Engineer: The target is the Hpt protein from Halorhodospira.

Target sequence: MSDRPVIDLEELLDNIGRDEQLADMLLERIQQDLPVRLATLRDALDRGDPEAAHQVSHPIKGALASVRAVEARECARNLDDAARTGDLATARACLPGLEQAAERLEAAIKARRARTS

Starting minibinder sequence: KNYLPKKIDLSKFKSIDDLIFFLLGEYHRAFREVEEKGEDFEEVKKQAEEQLEEVGKDPKFKKVAEELKKALEEVKGNLKEAMEKLQDVLFSQ

Analyst: All structures and binding outcomes here are computer predictions, not measurements.

Engineer: Does Phe21Gln in the binder sacrifice binding strength?

Analyst: No, predicted strength improves greatly. On helix 1, Phe21 rests against target Leu12, Asn15, Ile16, Leu26 and Ser66. Glutamine instead hydrogen-bonds to target Asn15, Arg68 and the backbone of Ser66. This partly polar site may suit a slimmer side chain better than a bulky ring. The variant becomes the parent sequence.

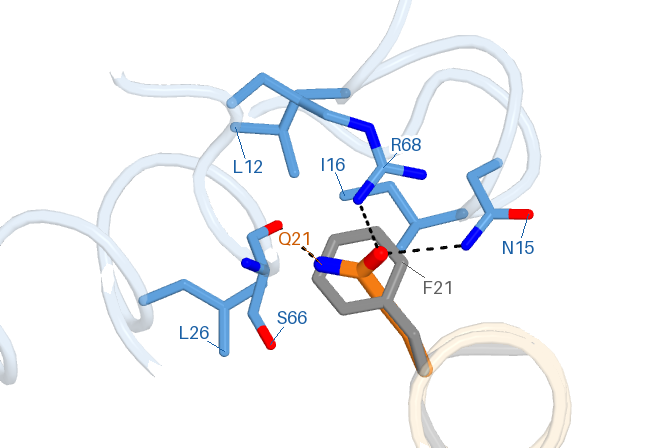
Phe21Gln, with the old side chain gray, the new one orange, and target residues including Asn15, Ser66 and Arg68 blue. Only one of the repeated predictions is pictured each time, with dashes for its possible hydrogen bonds; only those that persist from model to model count as bonds in the text.

Engineer: Would Asp88Trp hurt the binder's grip on the target?

Analyst: Yes, it is expected to weaken binding sharply. Asp88, on helix 4, forms a salt bridge with target Arg29, which tryptophan only grazes. Binder His28 also loses its hydrogen bond to target Gln21. A large neutral ring seems a poor substitute for the charge pair.

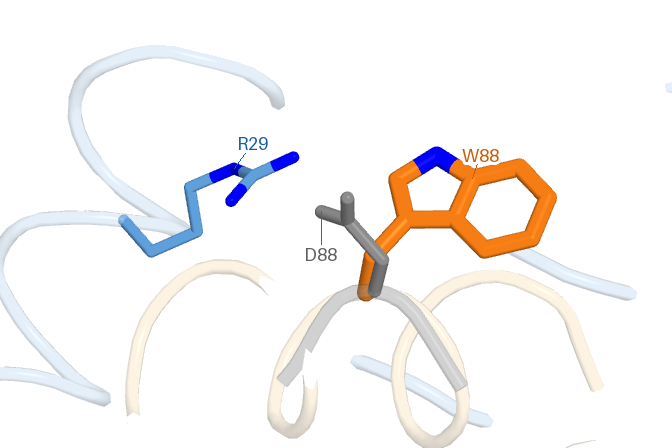
Asp88Trp beside target Arg29.

Engineer: True or false: the His28Val variant binds less tightly than the parent sequence.

Analyst: True, it is predicted to bind less tightly. His28, on helix 1, lies against target Asp19, Gln21 and Leu22, hydrogen-bonding to the first two. Valine keeps only the Leu22 contact, probably because it is short and nonpolar. Elsewhere, binder Arg32 loses its hydrogen bond to target Gln21, while binder Gln93 gains a backbone hydrogen bond with target His58.

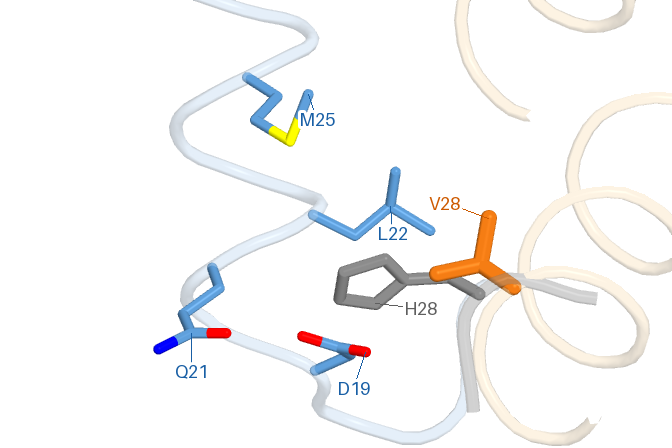
His28Val with target Asp19, Gln21, Leu22 and Met25.

Engineer: Does Met83Lys cost binding strength?

Analyst: Yes, a great deal of predicted strength is lost. Met83, on helix 4, nestles against target Met25. The variant cannot be placed reliably on the target, so its contacts are unknown, but putting a charge into a greasy contact is a plausible cause.

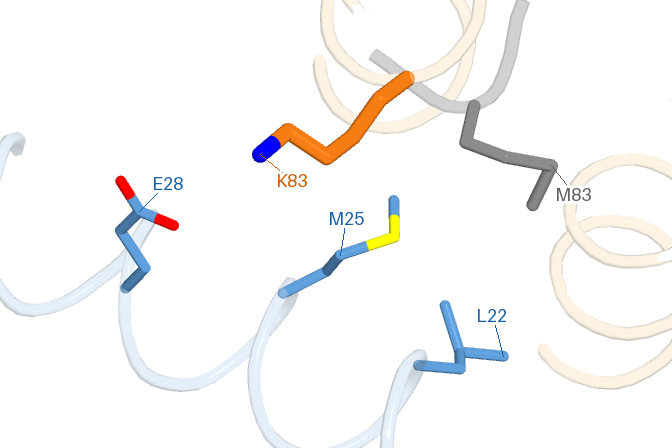
Met83Lys near target Leu22, Met25 and Glu28.

Engineer: Would Arg32Tyr/Phe91Leu loosen the binder's hold?

Analyst: Yes, modelled binding is far weaker. In the parent sequence, Arg32 on helix 1 hydrogen-bonds to target Gln21. Phe91 on helix 4 sits among target Leu26, Arg29, Ile30 and Ala63, with a backbone hydrogen bond to target Arg37. The variant has no dependable bound arrangement, and the loss cannot be assigned to either replacement alone.

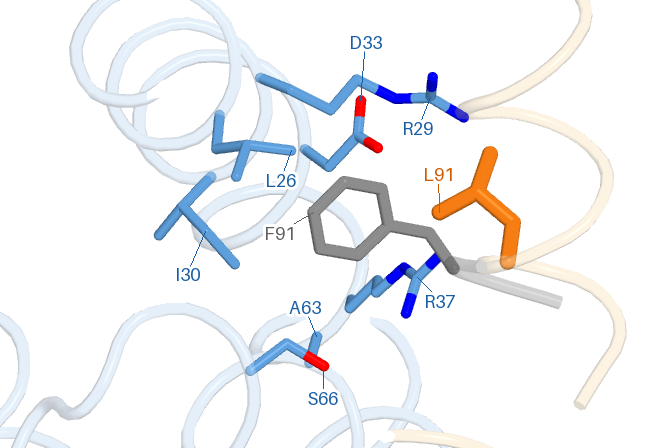
Phe91Leu, with the variant laid onto the earlier design's pose, near target Leu26, Arg29, Ile30 and Ala63.

Engineer: True or false: Gly25Trp makes binding weaker than in the parent sequence.

Analyst: True, and the predicted drop is large. Gly25, on helix 1, only skims target Ile16 and Leu22. Where tryptophan would sit is uncertain, but glycine's lack of a side chain may let the helix approach more closely than a large ring allows.

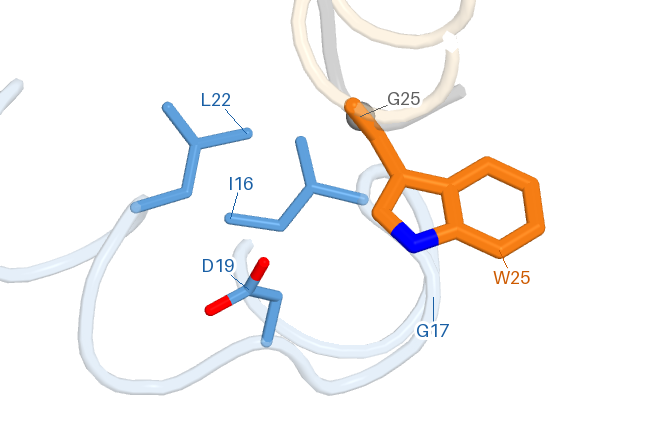
Gly25Trp near target Ile16, Gly17, Asp19 and Leu22.

Engineer: Does Gln21Leu in the binder give up binding strength?

Analyst: No, computed strength improves. Glutamine's hydrogen bonds give way to leucine's packing against target Asn15, Ile16 and Ser66, and binder Asp17 gains a hydrogen bond to that serine. Leucine may offer enough reach and nonpolar surface to fill the site without phenylalanine's bulk. This variant is now the parent sequence.

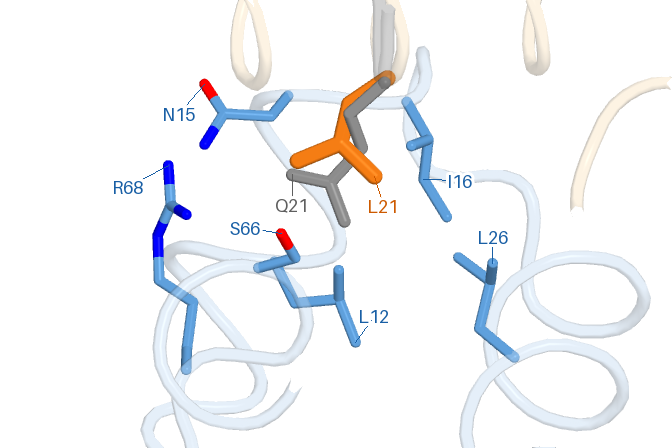
Gln21Leu among target Asn15, Ile16, Ser66 and Arg68.

Engineer: Would Leu21Val hurt the grip?

Analyst: Yes, it is expected to weaken binding. Valine still meets target Ser66 but no longer reaches Asn15 or Ile16, which suggests it is too short. Binder Asp17 also loses its bond to target Ser66, and binder Phe91 its contact with target Val67.

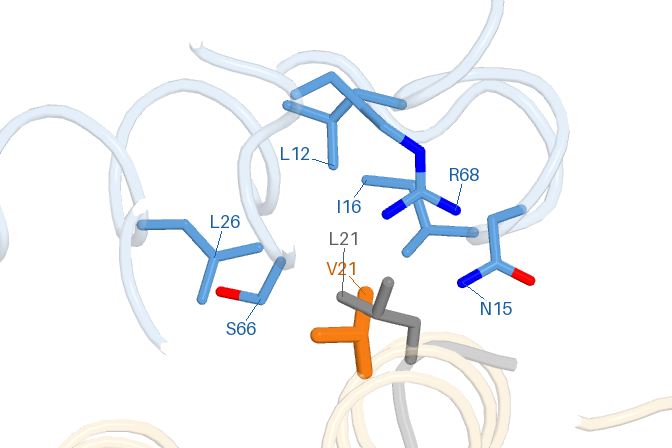
Leu21Val with target Asn15, Ile16 and Ser66.

Engineer: True or false: the Phe91His variant binds less tightly than the parent sequence.

Analyst: True, predicted binding is looser. Phenylalanine touches target Leu26, Arg29, Ile30, Ala63 and Val67, whereas histidine retains only Ala63. A smaller, polar ring probably suits this largely hydrophobic pocket less well. New contacts elsewhere, including binder Lys80 against target Met25 and binder Gln87 against target Arg29, do not make up the difference.

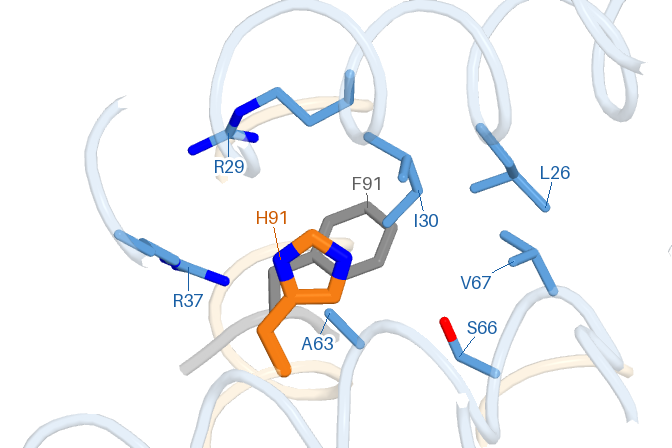
Phe91His among target Leu26, Arg29, Ile30, Ala63 and Val67.

Engineer: Does Phe91Lys sacrifice binding strength?

Analyst: Yes, modelled strength falls steeply. Lysine forms a salt bridge with target Asp33, but it gives up the ring's packing and brings a positive charge close to target Arg29. As with histidine, the hydrogen bonds from binder Asp17 and His28 to target Ser66 and Gln21 disappear. Lost packing and repulsion likely outweigh the new charge pair.

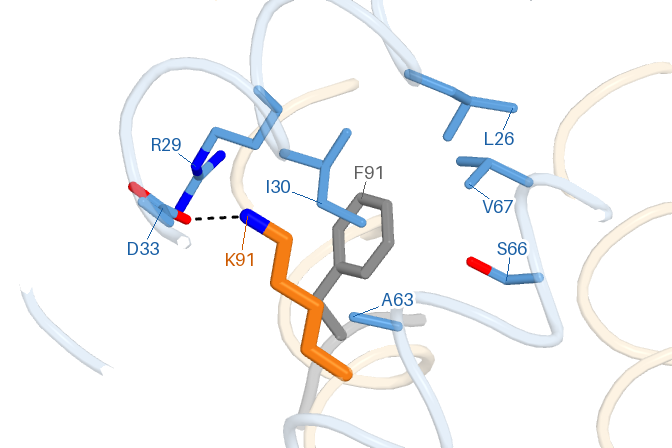
Phe91Lys with target Leu26, Arg29, Ile30 and Asp33.

Engineer: Would Tyr27Phe/Gln87Ile weaken the binder's hold?

Analyst: No, binding is predicted to hold steady. Position 27, on helix 1, makes no lasting target contact with either ring. On helix 4, Gln87 touches target Leu26, and isoleucine adds target Met25 and Arg29. That gain may be offset as binder Phe91 loses target Leu26 and binder His28 loses its bond to target Gln21. The parent sequence stays as it is.

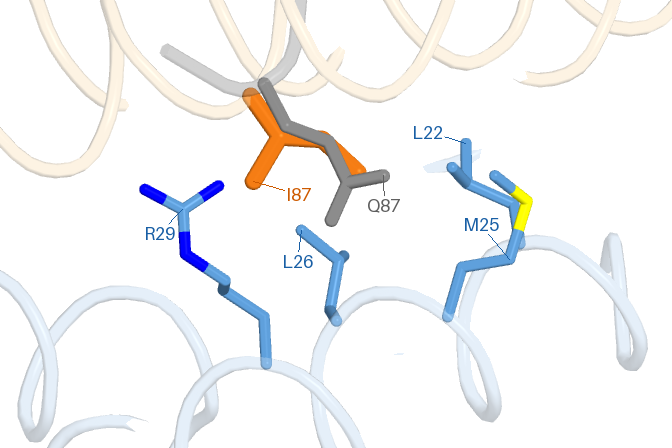
Gln87Ile beside target Met25, Leu26 and Arg29.

Engineer: True or false: Leu21Val/Glu84Met binds less tightly than the parent sequence.

Analyst: True, it is computed to bind far less tightly. Valine again keeps only target Ser66, with the same losses elsewhere. Position 84, on helix 4, merely brushes target Arg29 as either glutamate or methionine. Since Leu21Val alone costs less, Glu84Met appears to add a penalty here, though the contacts do not show why.

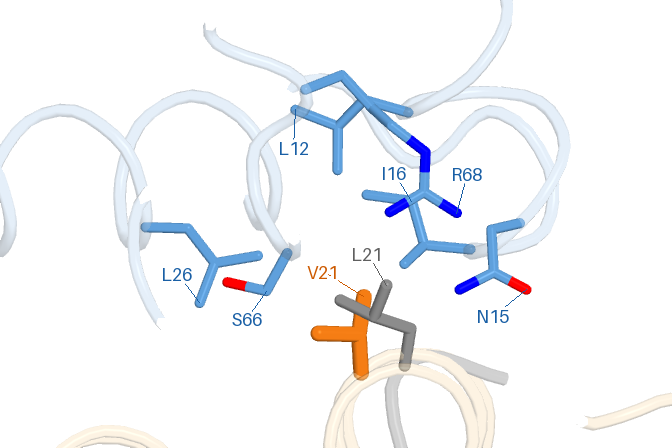
Leu21Val near target Asn15, Ile16 and Ser66.

Engineer: Does Leu21Thr cost binding strength?

Analyst: Yes, predicted strength declines. Threonine keeps target Ile16 but loses leucine's packing against Asn15 and Ser66. Binder Asp18 gains a backbone hydrogen bond with target Asn15, while binder Asp17 and His28 lose hydrogen bonds. Like valine, threonine is short and branches near the backbone, so it probably fills the site poorly.

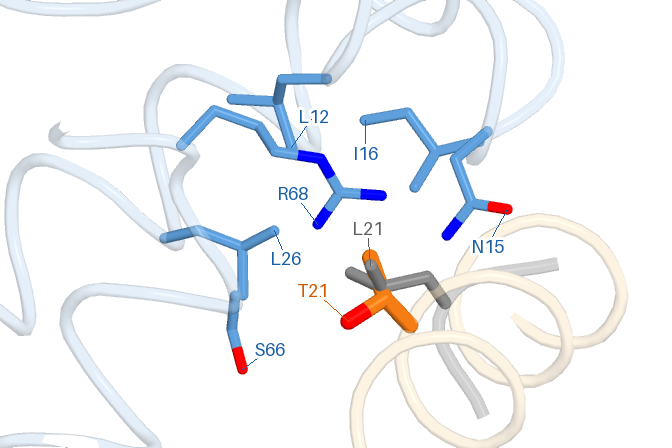
Leu21Thr with target Asn15, Ile16 and Ser66.

Engineer: Would Gln87Met hurt the binder's grip?

Analyst: No, modelled binding stays about level. Methionine keeps target Leu26 and adds target Met25, both natural partners for a nonpolar chain. However, binder His28 loses its bond to target Gln21, and binder Arg32 its salt bridge with target Asp19. The changes may cancel, and the replacement is not carried forward.

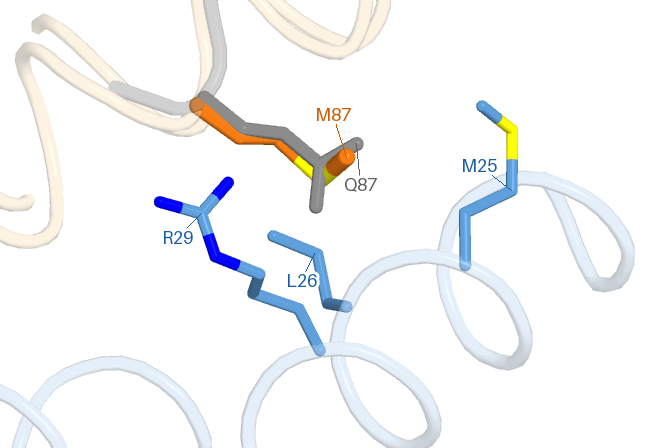
Gln87Met beside target Met25, Leu26 and Arg29.

Engineer: True or false: the Asp18Glu/Glu84Lys variant binds less tightly than the parent sequence.

Analyst: False; it is predicted to bind more tightly. On helix 1, Asp18 forms a salt bridge with target Arg68, which glutamate hardly touches. Binder Asp17 takes over that bridge and releases target Ser66, while binder Arg32 loses its bridge to target Asp19. Position 84 only brushes target Arg29 before and after the charge reversal. These contacts do not clearly explain the gain, and neither replacement can take sole credit. Both enter the parent sequence.

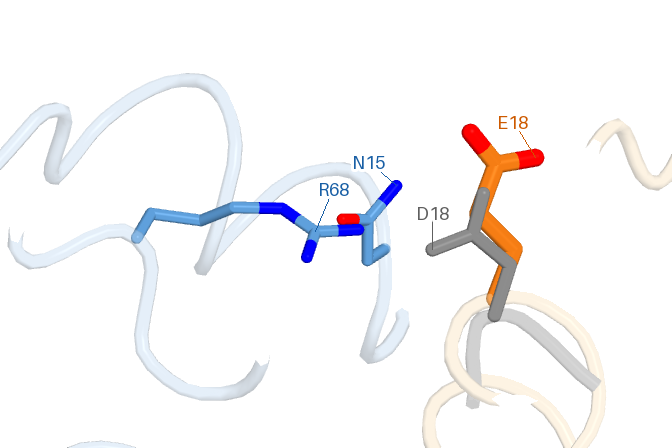
Asp18Glu near target Asn15 and Arg68.

Engineer: Does Gln87Leu/Leu90Phe sacrifice binding strength?

Analyst: Yes, the computed loss is large. On helix 4, leucine at 87 keeps target Leu26 and adds Met25, while phenylalanine at 90 keeps target Ser66 and adds Leu26. Yet binder Asp17 loses its salt bridge with target Arg68, and binder Phe91 loses target Val67. With both new side chains against target Leu26, the binder may shift at the expense of other contacts.

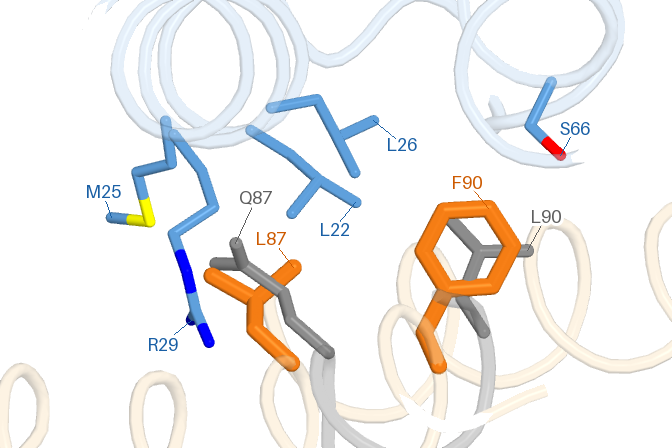
Gln87Leu/Leu90Phe with target Met25, Leu26 and Ser66.

Engineer: Would Met83Ile/Leu90Phe loosen the grip?

Analyst: No, binding is expected to stay about the same. Isoleucine at 83 keeps target Met25 and adds Leu22, preserving a hydrophobic contact. Phenylalanine at 90 keeps target Ser66 and this time adds Ala65. Binder Asp17 gains a salt bridge with target Arg73, but binder Phe91 loses target Leu26, Ile30 and Val67. Gains and losses seem to balance, and the parent sequence is retained.

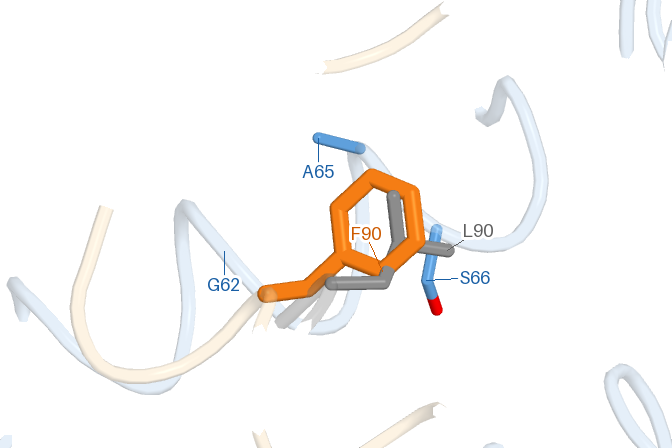
Leu90Phe, with the old binder laid onto the new pose, near target Gly62, Ala65 and Ser66.

Engineer: True or false: Gly56Ala/Glu74Lys binds less tightly than the parent sequence.

Analyst: False; predicted binding is roughly equal. Position 56 on helix 2 and position 74 on helix 3 have no persistent target contact before or after, which probably explains the tolerance. Binder Arg32 regains its salt bridge with target Asp19 without a clear benefit. Neither replacement is kept.

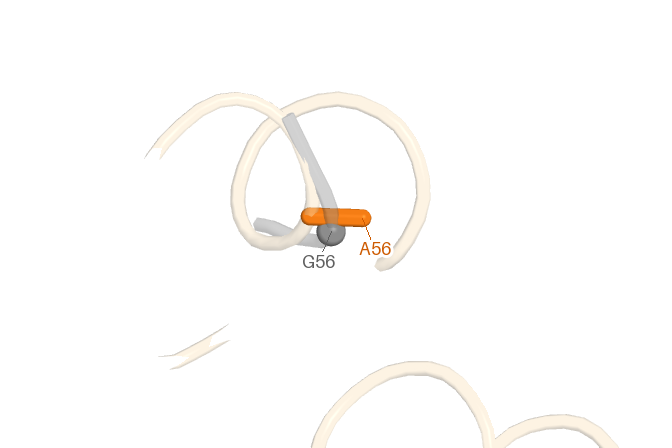
Gly56Ala, with no target residue close enough to be drawn.

Engineer: Which design ranks best overall?

Analyst: The one carrying Asp18Glu/Phe21Leu/Glu84Lys relative to the start. It is predicted to bind far better than the starting design, and its interface is modelled with confidence.

Final sequence: KNYLPKKIDLSKFKSIDELILFLLGEYHRAFREVEEKGEDFEEVKKQAEEQLEEVGKDPKFKKVAEELKKALEEVKGNLKEAMKKLQDVLFSQ

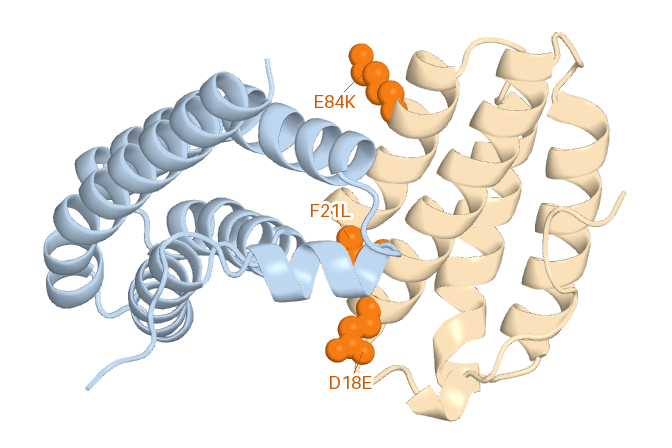
The whole final complex, with the target pale blue, the binder pale orange and the side chains that differ from the start as orange spheres.

Engineer: What does this target want from a binder?

Analyst: The predictions favor well-fitted hydrophobic contacts from helices 1 and 4, flanked by polar partners. At binder position 21, leucine does best against target Asn15 and Ile16, ahead of glutamine, the shorter valine and threonine, and bulky phenylalanine. Position 91 favors phenylalanine in the pocket of target Leu26, Arg29, Ile30, Ala63 and Val67, and position 83 favors a nonpolar side chain against target Met25.

Around these, the favored design pairs binder Asp88 with target Arg29, binder Asp17 with target Arg68, and binder His28 and Arg32 with target Asp19 and Gln21. Binder Glu18 and Lys84 are supported only as a pair. Binder Gln87 and Leu90 suffice against target Leu26 and Ser66, since variants with extra packing there bring no predicted gain.

On the binder, the predictions argue against a large ring at 25, valine at 28, tryptophan at 88, histidine at 91, lysine at 83 or 91, and combining Leu87 with Phe90.